# Nanobody substitutions against GrlR

The target is GrlR, a T3SS negative regulator from Bradyrhizobium.

Target sequence: MRQGLYKVDFHTVHGTGCGVVYVTEGKMRGGNSAFAFIGTCTGEGDSIRVKISTERHNDDPCFKALFGLDRITLTLAGREDGDTAEFEGTALQLPGVAFRAVLSRISD

Starting nanobody, numbered sequentially along the chain: QLQLVESGGGLVQAGGSMRLSCAASGTISDLVLGWHRQAPGKQRELVAKIIMTTTEYDDSVKGRFTISRDNTKNTVYLQMNSLKVEDTAVYYCAARKWLVVDPGYWGQGTQVTVSS

This is the structural model for those sequences.
């Protein structure tokens, strides 16, 4: 996956959210107002595997967890297409819930 | 088989605006949608695409064109503002499945001609 800063838009049957993530050397680091995103991506060419965890960093109760959990671990498969990347998978904690994400490159 | 039908093309003066529509014969909510164009003597090029709510634009149209979708009407739009003669082309609606490289779905195209 190309190095850079990405906007992340994610979607489940339980709702949507967004944030940012920086991708460098197979590492993914980012967050939003409530959660840190910490993970890795691996692969060659257009095929990418992602393992990423979310962890609450903000205790303000107005920032609610999408799944009612302050920590989840996502396993995603996806691909790059130009300045976007598409991913689909599930959380270990919620294996029956499909998770989709789109990353769009903002900066190097 | 998903069918895509473009409409809204025609002749417009430079600096003008035009809105293209693309009607799909089936559900588009899970598809990646886009507009491509082919100018005379040039290869077909991506103009805009939309994935869920995320959009991407070719640098030559950024700030002037807006892609949008209405999943309840199975329709995708291209709003074109501040048109230039260089925007003259046949515009094609295109769709593909999420995470699937092929096959793509293409409309027959609609001509946009920008006169000075």
């Amino acid at each position: 996956m190309r190095q850079g800063l990405y906007k992340v838009d994610f979607h489940t049957v339980h709702g949507t959210g967004c944030g940012v993530v920086y991708v460098t050397e197979g590492k993914m680091r980012g967050g939003n107002s409530a959660f840190a995103f910490i993970g890795t991506c691996t692969g060659e060419g257009d095929s990418i595997r992602v393992k990423i965890s979310t962890e609450r960093h903000n205790d303000d109760p107005c920032f609610k967890a999408l799944f009612g959990l302050d920590r989840i671990t996502l396993t995603l498969a996806g691909r790059e297409d130009g300045d976007t990347a598409e991913f689909e998978g599930t959380a270990l904690q919620l294996p029956g819930v499909a998770f989709r994400a789109v990353l769009s490159r903002i900066s190097d | 088989q998903l069918q895509l039908v473009e409409s809204g093309g025609g002749l417009v003066q430079a600096g003008g605006s035009m809105r293209l529509s693309c009607a799909a014969s089936g559900t588009i909510s899970d598809l990646v949608l886009g507009w491509h164009r082919q100018a005379p003597g040039k290869q077909r090029e991506l103009v805009a695409k939309i994935i869920m709510t995320t959009t991407e634009y070719d640098d030559s149209v950024k700030g002037r064109f807006t892609i949008s979708r209405d999943n309840t009407k199975n329709t995708v739009y291209l709003q074109m503002n501040s048109l230039k003669v260089e925007d003259t082309a046949v515009y094609y609606c295109a769709a593909r499945k999420w995470l699937v490289v092929d096959p793509g779905y293409w409309g027959q195209g609609t001509q946009v001609t920008v006169s000075s």

All structures and binding effects here are computed, not measured.

## Candidate 1

Problem: Binder R96, in CDR3, forms salt bridges with target D81 and E86 and lies near the like-charged R79. Would R96Y be an upgrade for binding?

Solution: No, a large predicted downgrade. No reliable pose emerges, probably because neutral tyrosine cannot replace the charge pairing. R96 stays.

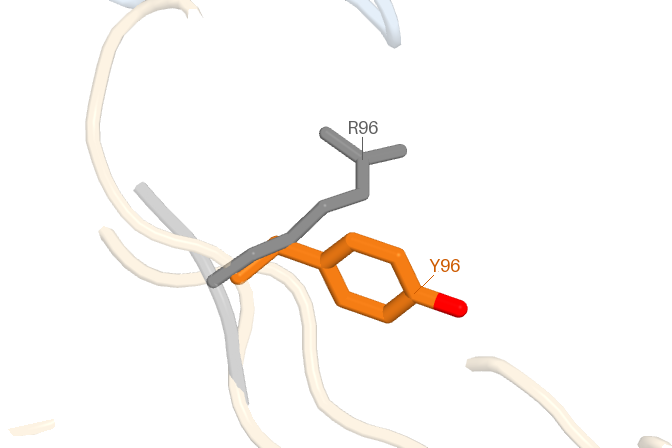
R96Y with the old binder overlaid on the new pose and no target residue in range; close-ups show old side chains gray, new ones orange and target residues blue. Here and below, any dashes link polar atoms that lie close in one sampled model; the discussion ignores those that don't recur across predictions.

## Candidate 2

Problem: Binder D30, in CDR1, forms a salt bridge with target R100. Is D30Q expected to enhance or reduce affinity?

Solution: Expected to do neither, so D30 stays. Glutamine hydrogen-bonds to R100, which suggests that a neutral polar partner suffices.

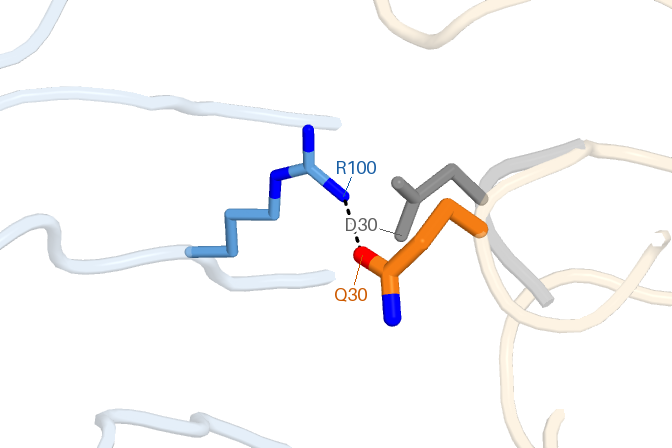
D30Q beside target R100.

## Candidate 3

Problem: Binder I51, in CDR2, rests against target strand residues T84, E86 and V102. In what direction, if any, would I51Y move binding?

Solution: Downward, by prediction, and I51 stays. The binder's placement becomes uncertain, perhaps because the ring is too bulky for this spot.

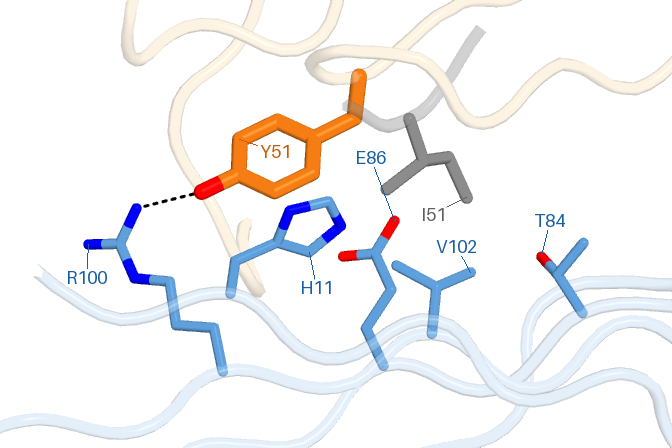
I51Y with target H11, T84, E86, R100 and V102.

## Candidate 4

Problem: Binder K49, in CDR2, makes a salt bridge with target D81, hydrogen-bonds to its backbone, and both touches and hydrogen-bonds to T84. Would swapping in K49I be an upgrade?

Solution: No, a severe computed downgrade, so K49 stays. The complex has no dependable pose, likely because isoleucine's side chain offers neither charge nor hydrogen bonds.

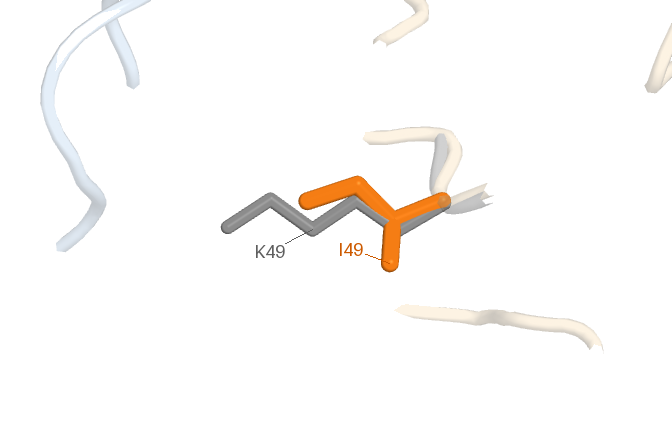
K49I with the old binder overlaid on the new pose and no target residue in range.

## Candidate 5

Problem: Binder L99, in CDR3, lies against target G78 and E86, with a backbone hydrogen bond to E86. Is L99Y expected to be affinity-enhancing or affinity-reducing?

Solution: Expected to be strongly reducing, and the incumbent stands. With no trustworthy pose to inspect, crowding by the larger ring is only a plausible explanation.

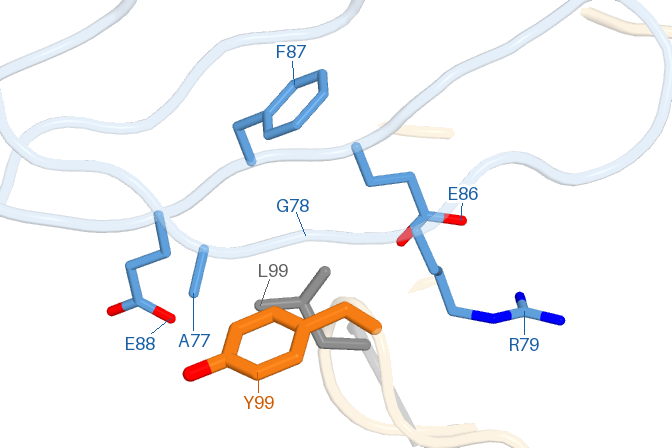
L99Y with target A77 to R79 and E86 to E88.

## Candidate 6

Problem: Binder V101, in CDR3, only grazes target R79. Which way, if any, would V101Q move binding?

Solution: Predicted binding stays put, and V101 remains. Glutamine brushes target D46 and R79, apparently too lightly to matter.

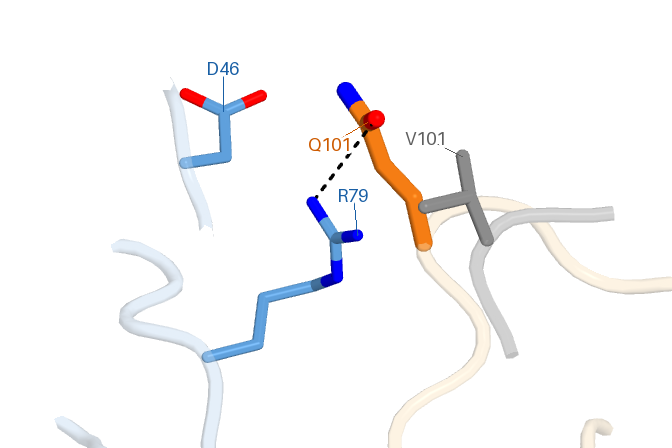
V101Q with target D46 and R79.

## Candidate 7

Problem: Suppose L99S shrinks the binder leucine that meets target G78 and E86. Would that be an upgrade?

Solution: No, a predicted downgrade, and L99 stays. The pose is again uncertain. Since serine and tyrosine both lose, the site seems to prefer a medium-sized aliphatic side chain.

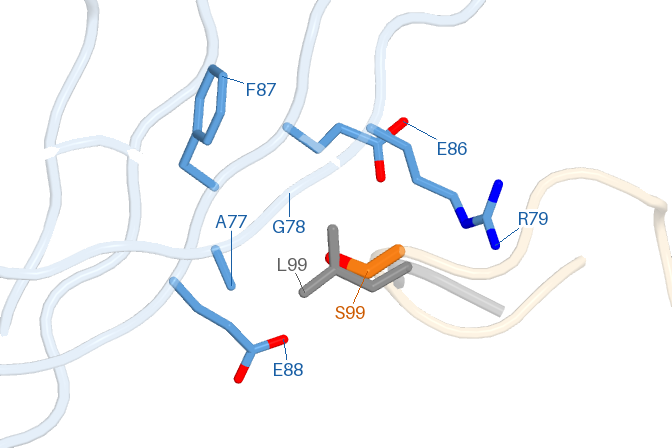
L99S with target A77 to R79 and E86 to E88.

## Candidate 8

Problem: Binder W98, in CDR3, presses against target E86, R100 and V102. Is W98D expected to enhance or reduce affinity?

Solution: Expected to reduce it sharply, so the incumbent holds. No convincing pose results. Aspartate probably sacrifices broad packing while bringing negative charge near E86.

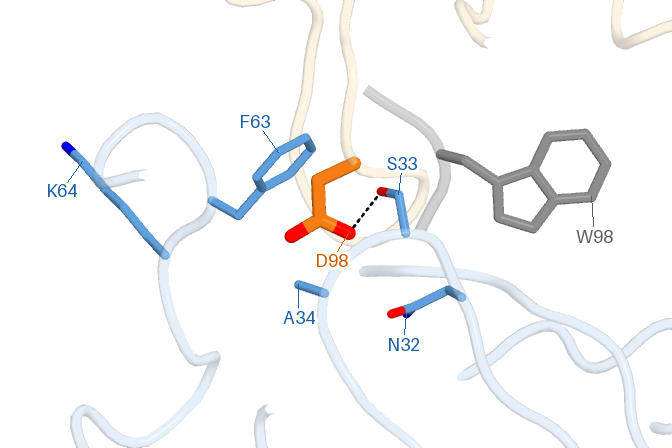
W98D with the old binder overlaid on the new pose, showing target N32, S33, A34, F63 and K64.

## Candidate 9

Problem: Binder E56, in CDR2, contacts target T84 and the acidic loop residue D83, hydrogen-bonding to the latter's backbone. In what direction, if any, would E56S move binding?

Solution: Upward, as modelled, and E56S enters the incumbent. Serine only skims D83 and T84, and binder L99 loses its contact with target G78. Relief of repulsion between neighboring acids plausibly outweighs the lost contacts.

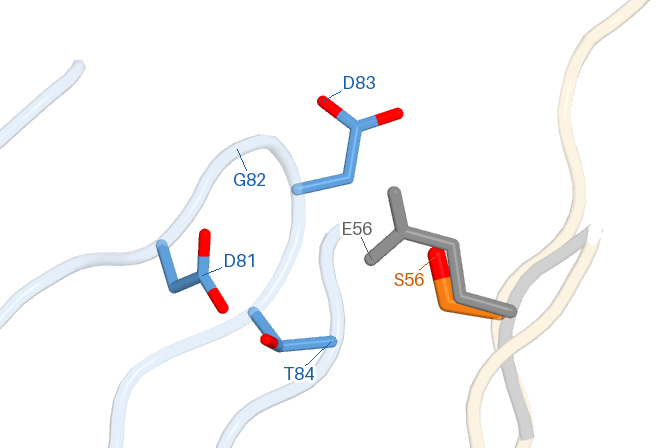
E56S with target D81, G82, D83 and T84.

## Candidate 10

Problem: In this incumbent, binder D30 scarcely reaches target R100. Would swapping in D30Y be an upgrade?

Solution: No, a computed downgrade, so D30 remains. Tyrosine meets R100 just as faintly, and the contacts do not explain the loss.

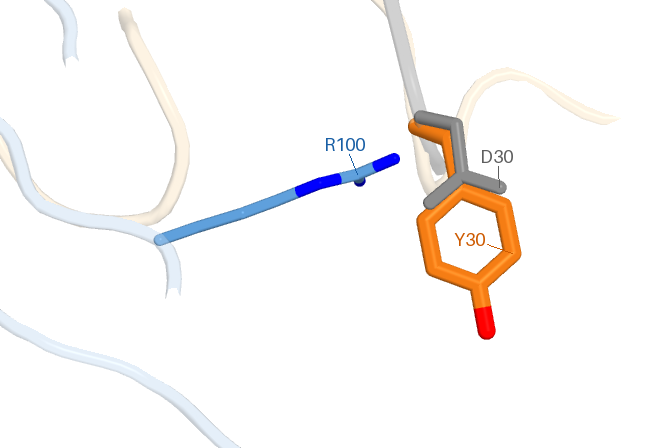
D30Y beside target R100.

## Candidate 11

Problem: Binder M52, in CDR2, now sits against target D9, H11 and V102. Is M52R expected to be affinity-enhancing or affinity-reducing?

Solution: Expected to be enhancing, and M52R is carried forward. Arginine keeps only the H11 packing. Its positive charge may suit nearby D9, although no salt bridge appears.

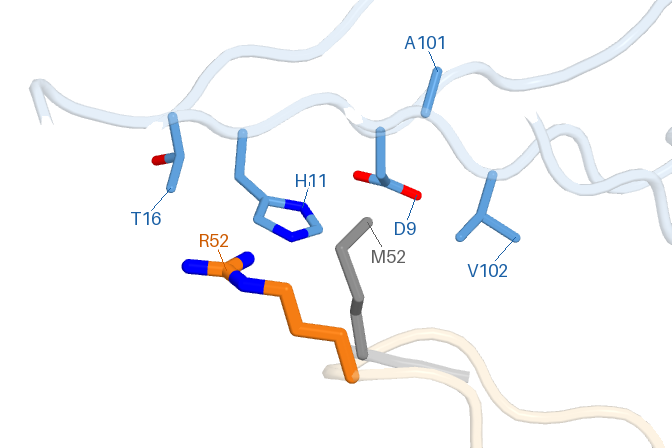
M52R with target D9, H11, T16, A101 and V102.

## Candidate 12

Problem: Binder V100, in CDR3, has no consistent contact with the target. Which way, if any, would V100E move binding?

Solution: Upward in the prediction, so V100E joins the incumbent. Glutamate just reaches target R79. Opposite charges attract at a distance, which may help, but so faint a contact leaves the cause uncertain.

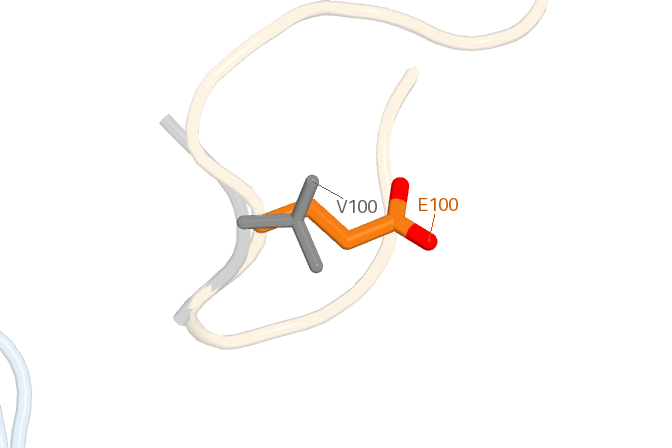
V100E, with no target residue near enough to draw.

## Candidate 13

Problem: Binder W98 now contacts target H11, E86, R100, A101 and V102 and hydrogen-bonds to the F87 backbone. Would W98F be an upgrade?

Solution: Yes, a predicted upgrade, and W98F is kept. Phenylalanine gives up the hydrogen bond and nestles against E86, F87, R100 and V102. The smaller ring may fit these strands more comfortably.

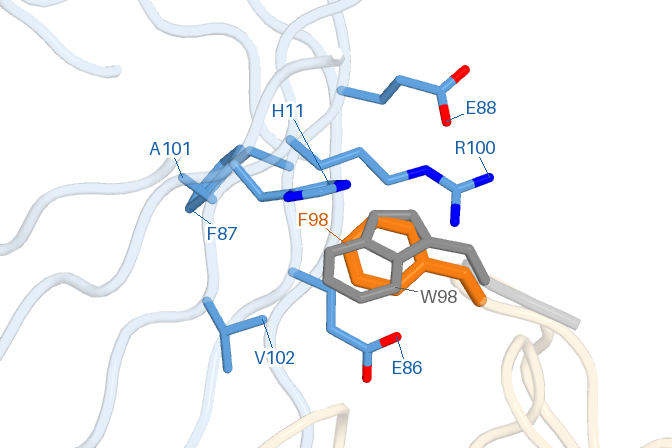
W98F with target H11, E86 to E88 and R100 to V102.

## Candidate 14

Problem: Binder I51 still rests on target T84, E86 and V102. Is I51L expected to enhance or reduce affinity?

Solution: Expected to reduce it greatly, so I51 stays. Leucine retains only the V102 contact. It matches isoleucine in size but branches farther from the backbone, so this result and I51Y together suggest a strict shape requirement.

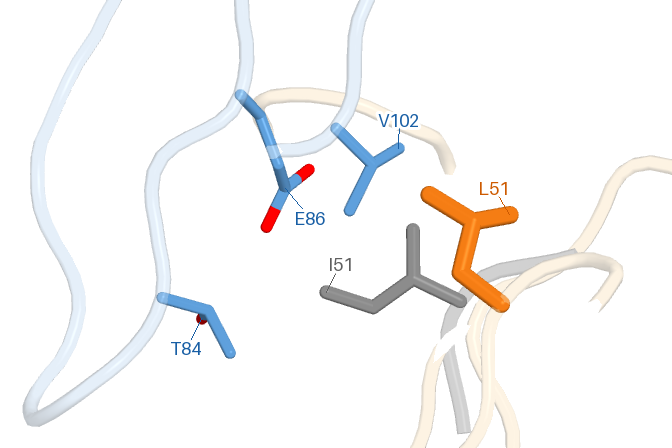
I51L with target T84, E86 and V102.

## Candidate 15

Problem: Binder F98 lies against target E86, F87, R100 and V102. In what direction, if any, would F98M move binding?

Solution: Downward, as computed, and F98 remains. Methionine holds only E86 and R100, while binder I51 loses contact with target T84. A flexible chain probably covers this surface less well than a flat ring.

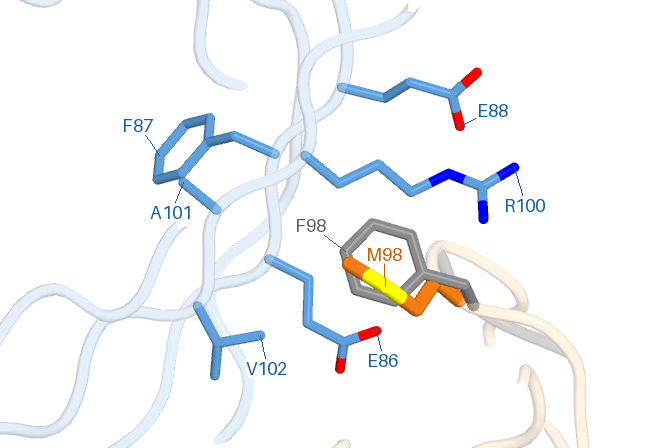
F98M with target E86 to E88 and R100 to V102.

## Candidate 16

Problem: Suppose F98P replaces the same binder ring, which spans target E86, F87, R100 and V102. Would that be an upgrade?

Solution: No, a modelled downgrade, and the incumbent stands. Proline hardly reaches E86 and R100. Binder R52 gains a hydrogen bond to target H11, apparently too little to offset the lost packing.

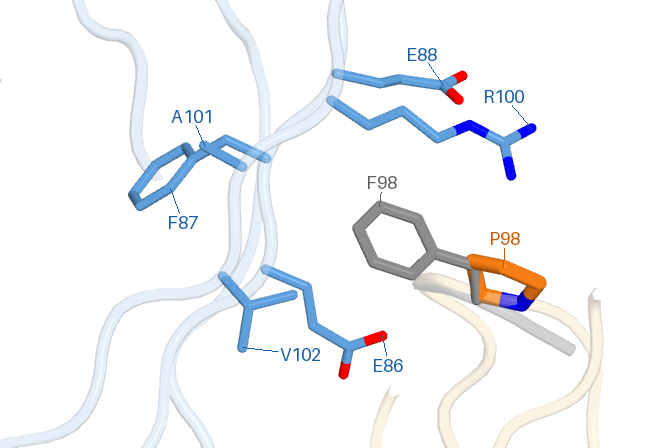
F98P with target E86 to E88 and R100 to V102.

## Candidate 17

Problem: F98Y adds a hydroxyl to the binder ring that contacts target E86, F87, R100 and V102. Is it expected to enhance or reduce affinity?

Solution: Expected to do neither, so F98 stays. Tyrosine preserves the packing and hydrogen-bonds to the backbones of target F87 and A101. Those bonds may merely repay the cost of removing the hydroxyl from water.

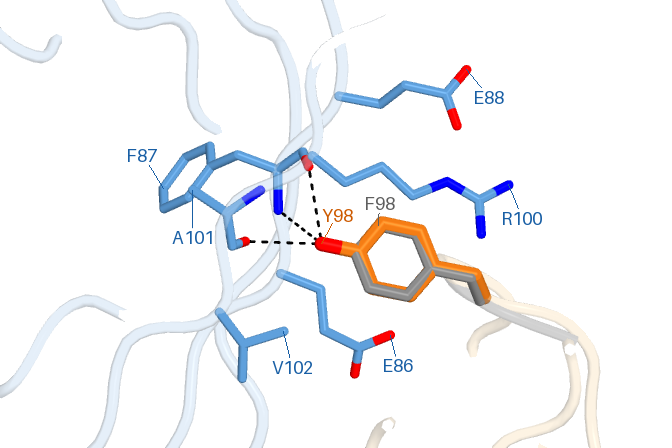
F98Y with target E86 to E88 and R100 to V102.

## What GrlR wants from a binder

The best design carries M52R, E56S, W98F and V100E, and is predicted to bind far better than the start, in a confidently modelled pose.

Final sequence: QLQLVESGGGLVQAGGSMRLSCAASGTISDLVLGWHRQAPGKQRELVAKIIRTTTSYDDSVKGRFTISRDNTKNTVYLQMNSLKVEDTAVYYCAARKFLEVDPGYWGQGTQVTVSS

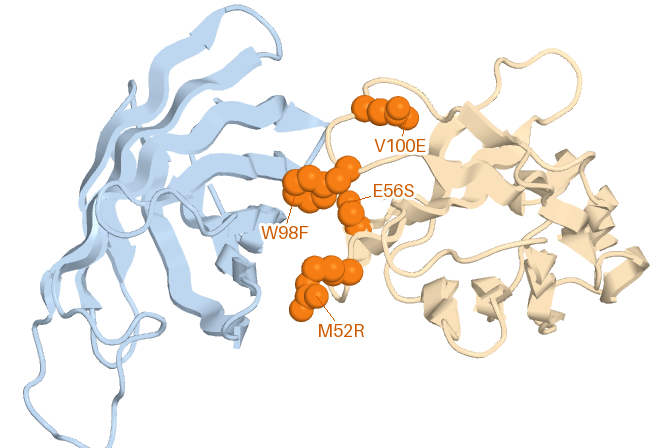
The final complex, with the target pale blue, the binder pale orange and the substituted side chains as orange spheres.

The predictions favor positive charge facing the target's acids. Binder K49 pairs with target D81, R96 with D81 and E86, and framework K62 with D83. Arginine is also preferred to methionine at binder position 52, beside target H11. Binder T54 hydrogen-bonds to target D9, though neither it nor K62 is varied.

They also favor closely fitted packing on the target's strands: isoleucine at binder position 51, leucine at 99, and phenylalanine or tyrosine at 98. At the edges, they prefer serine at 56 and glutamate at 100, and tolerate glutamine at 30 and 101.

They argue against removing the charge of binder K49 or R96, placing an acid at 56 beside target D83, reshaping I51 or L99, putting tyrosine at 30, or giving up the aromatic ring at 98.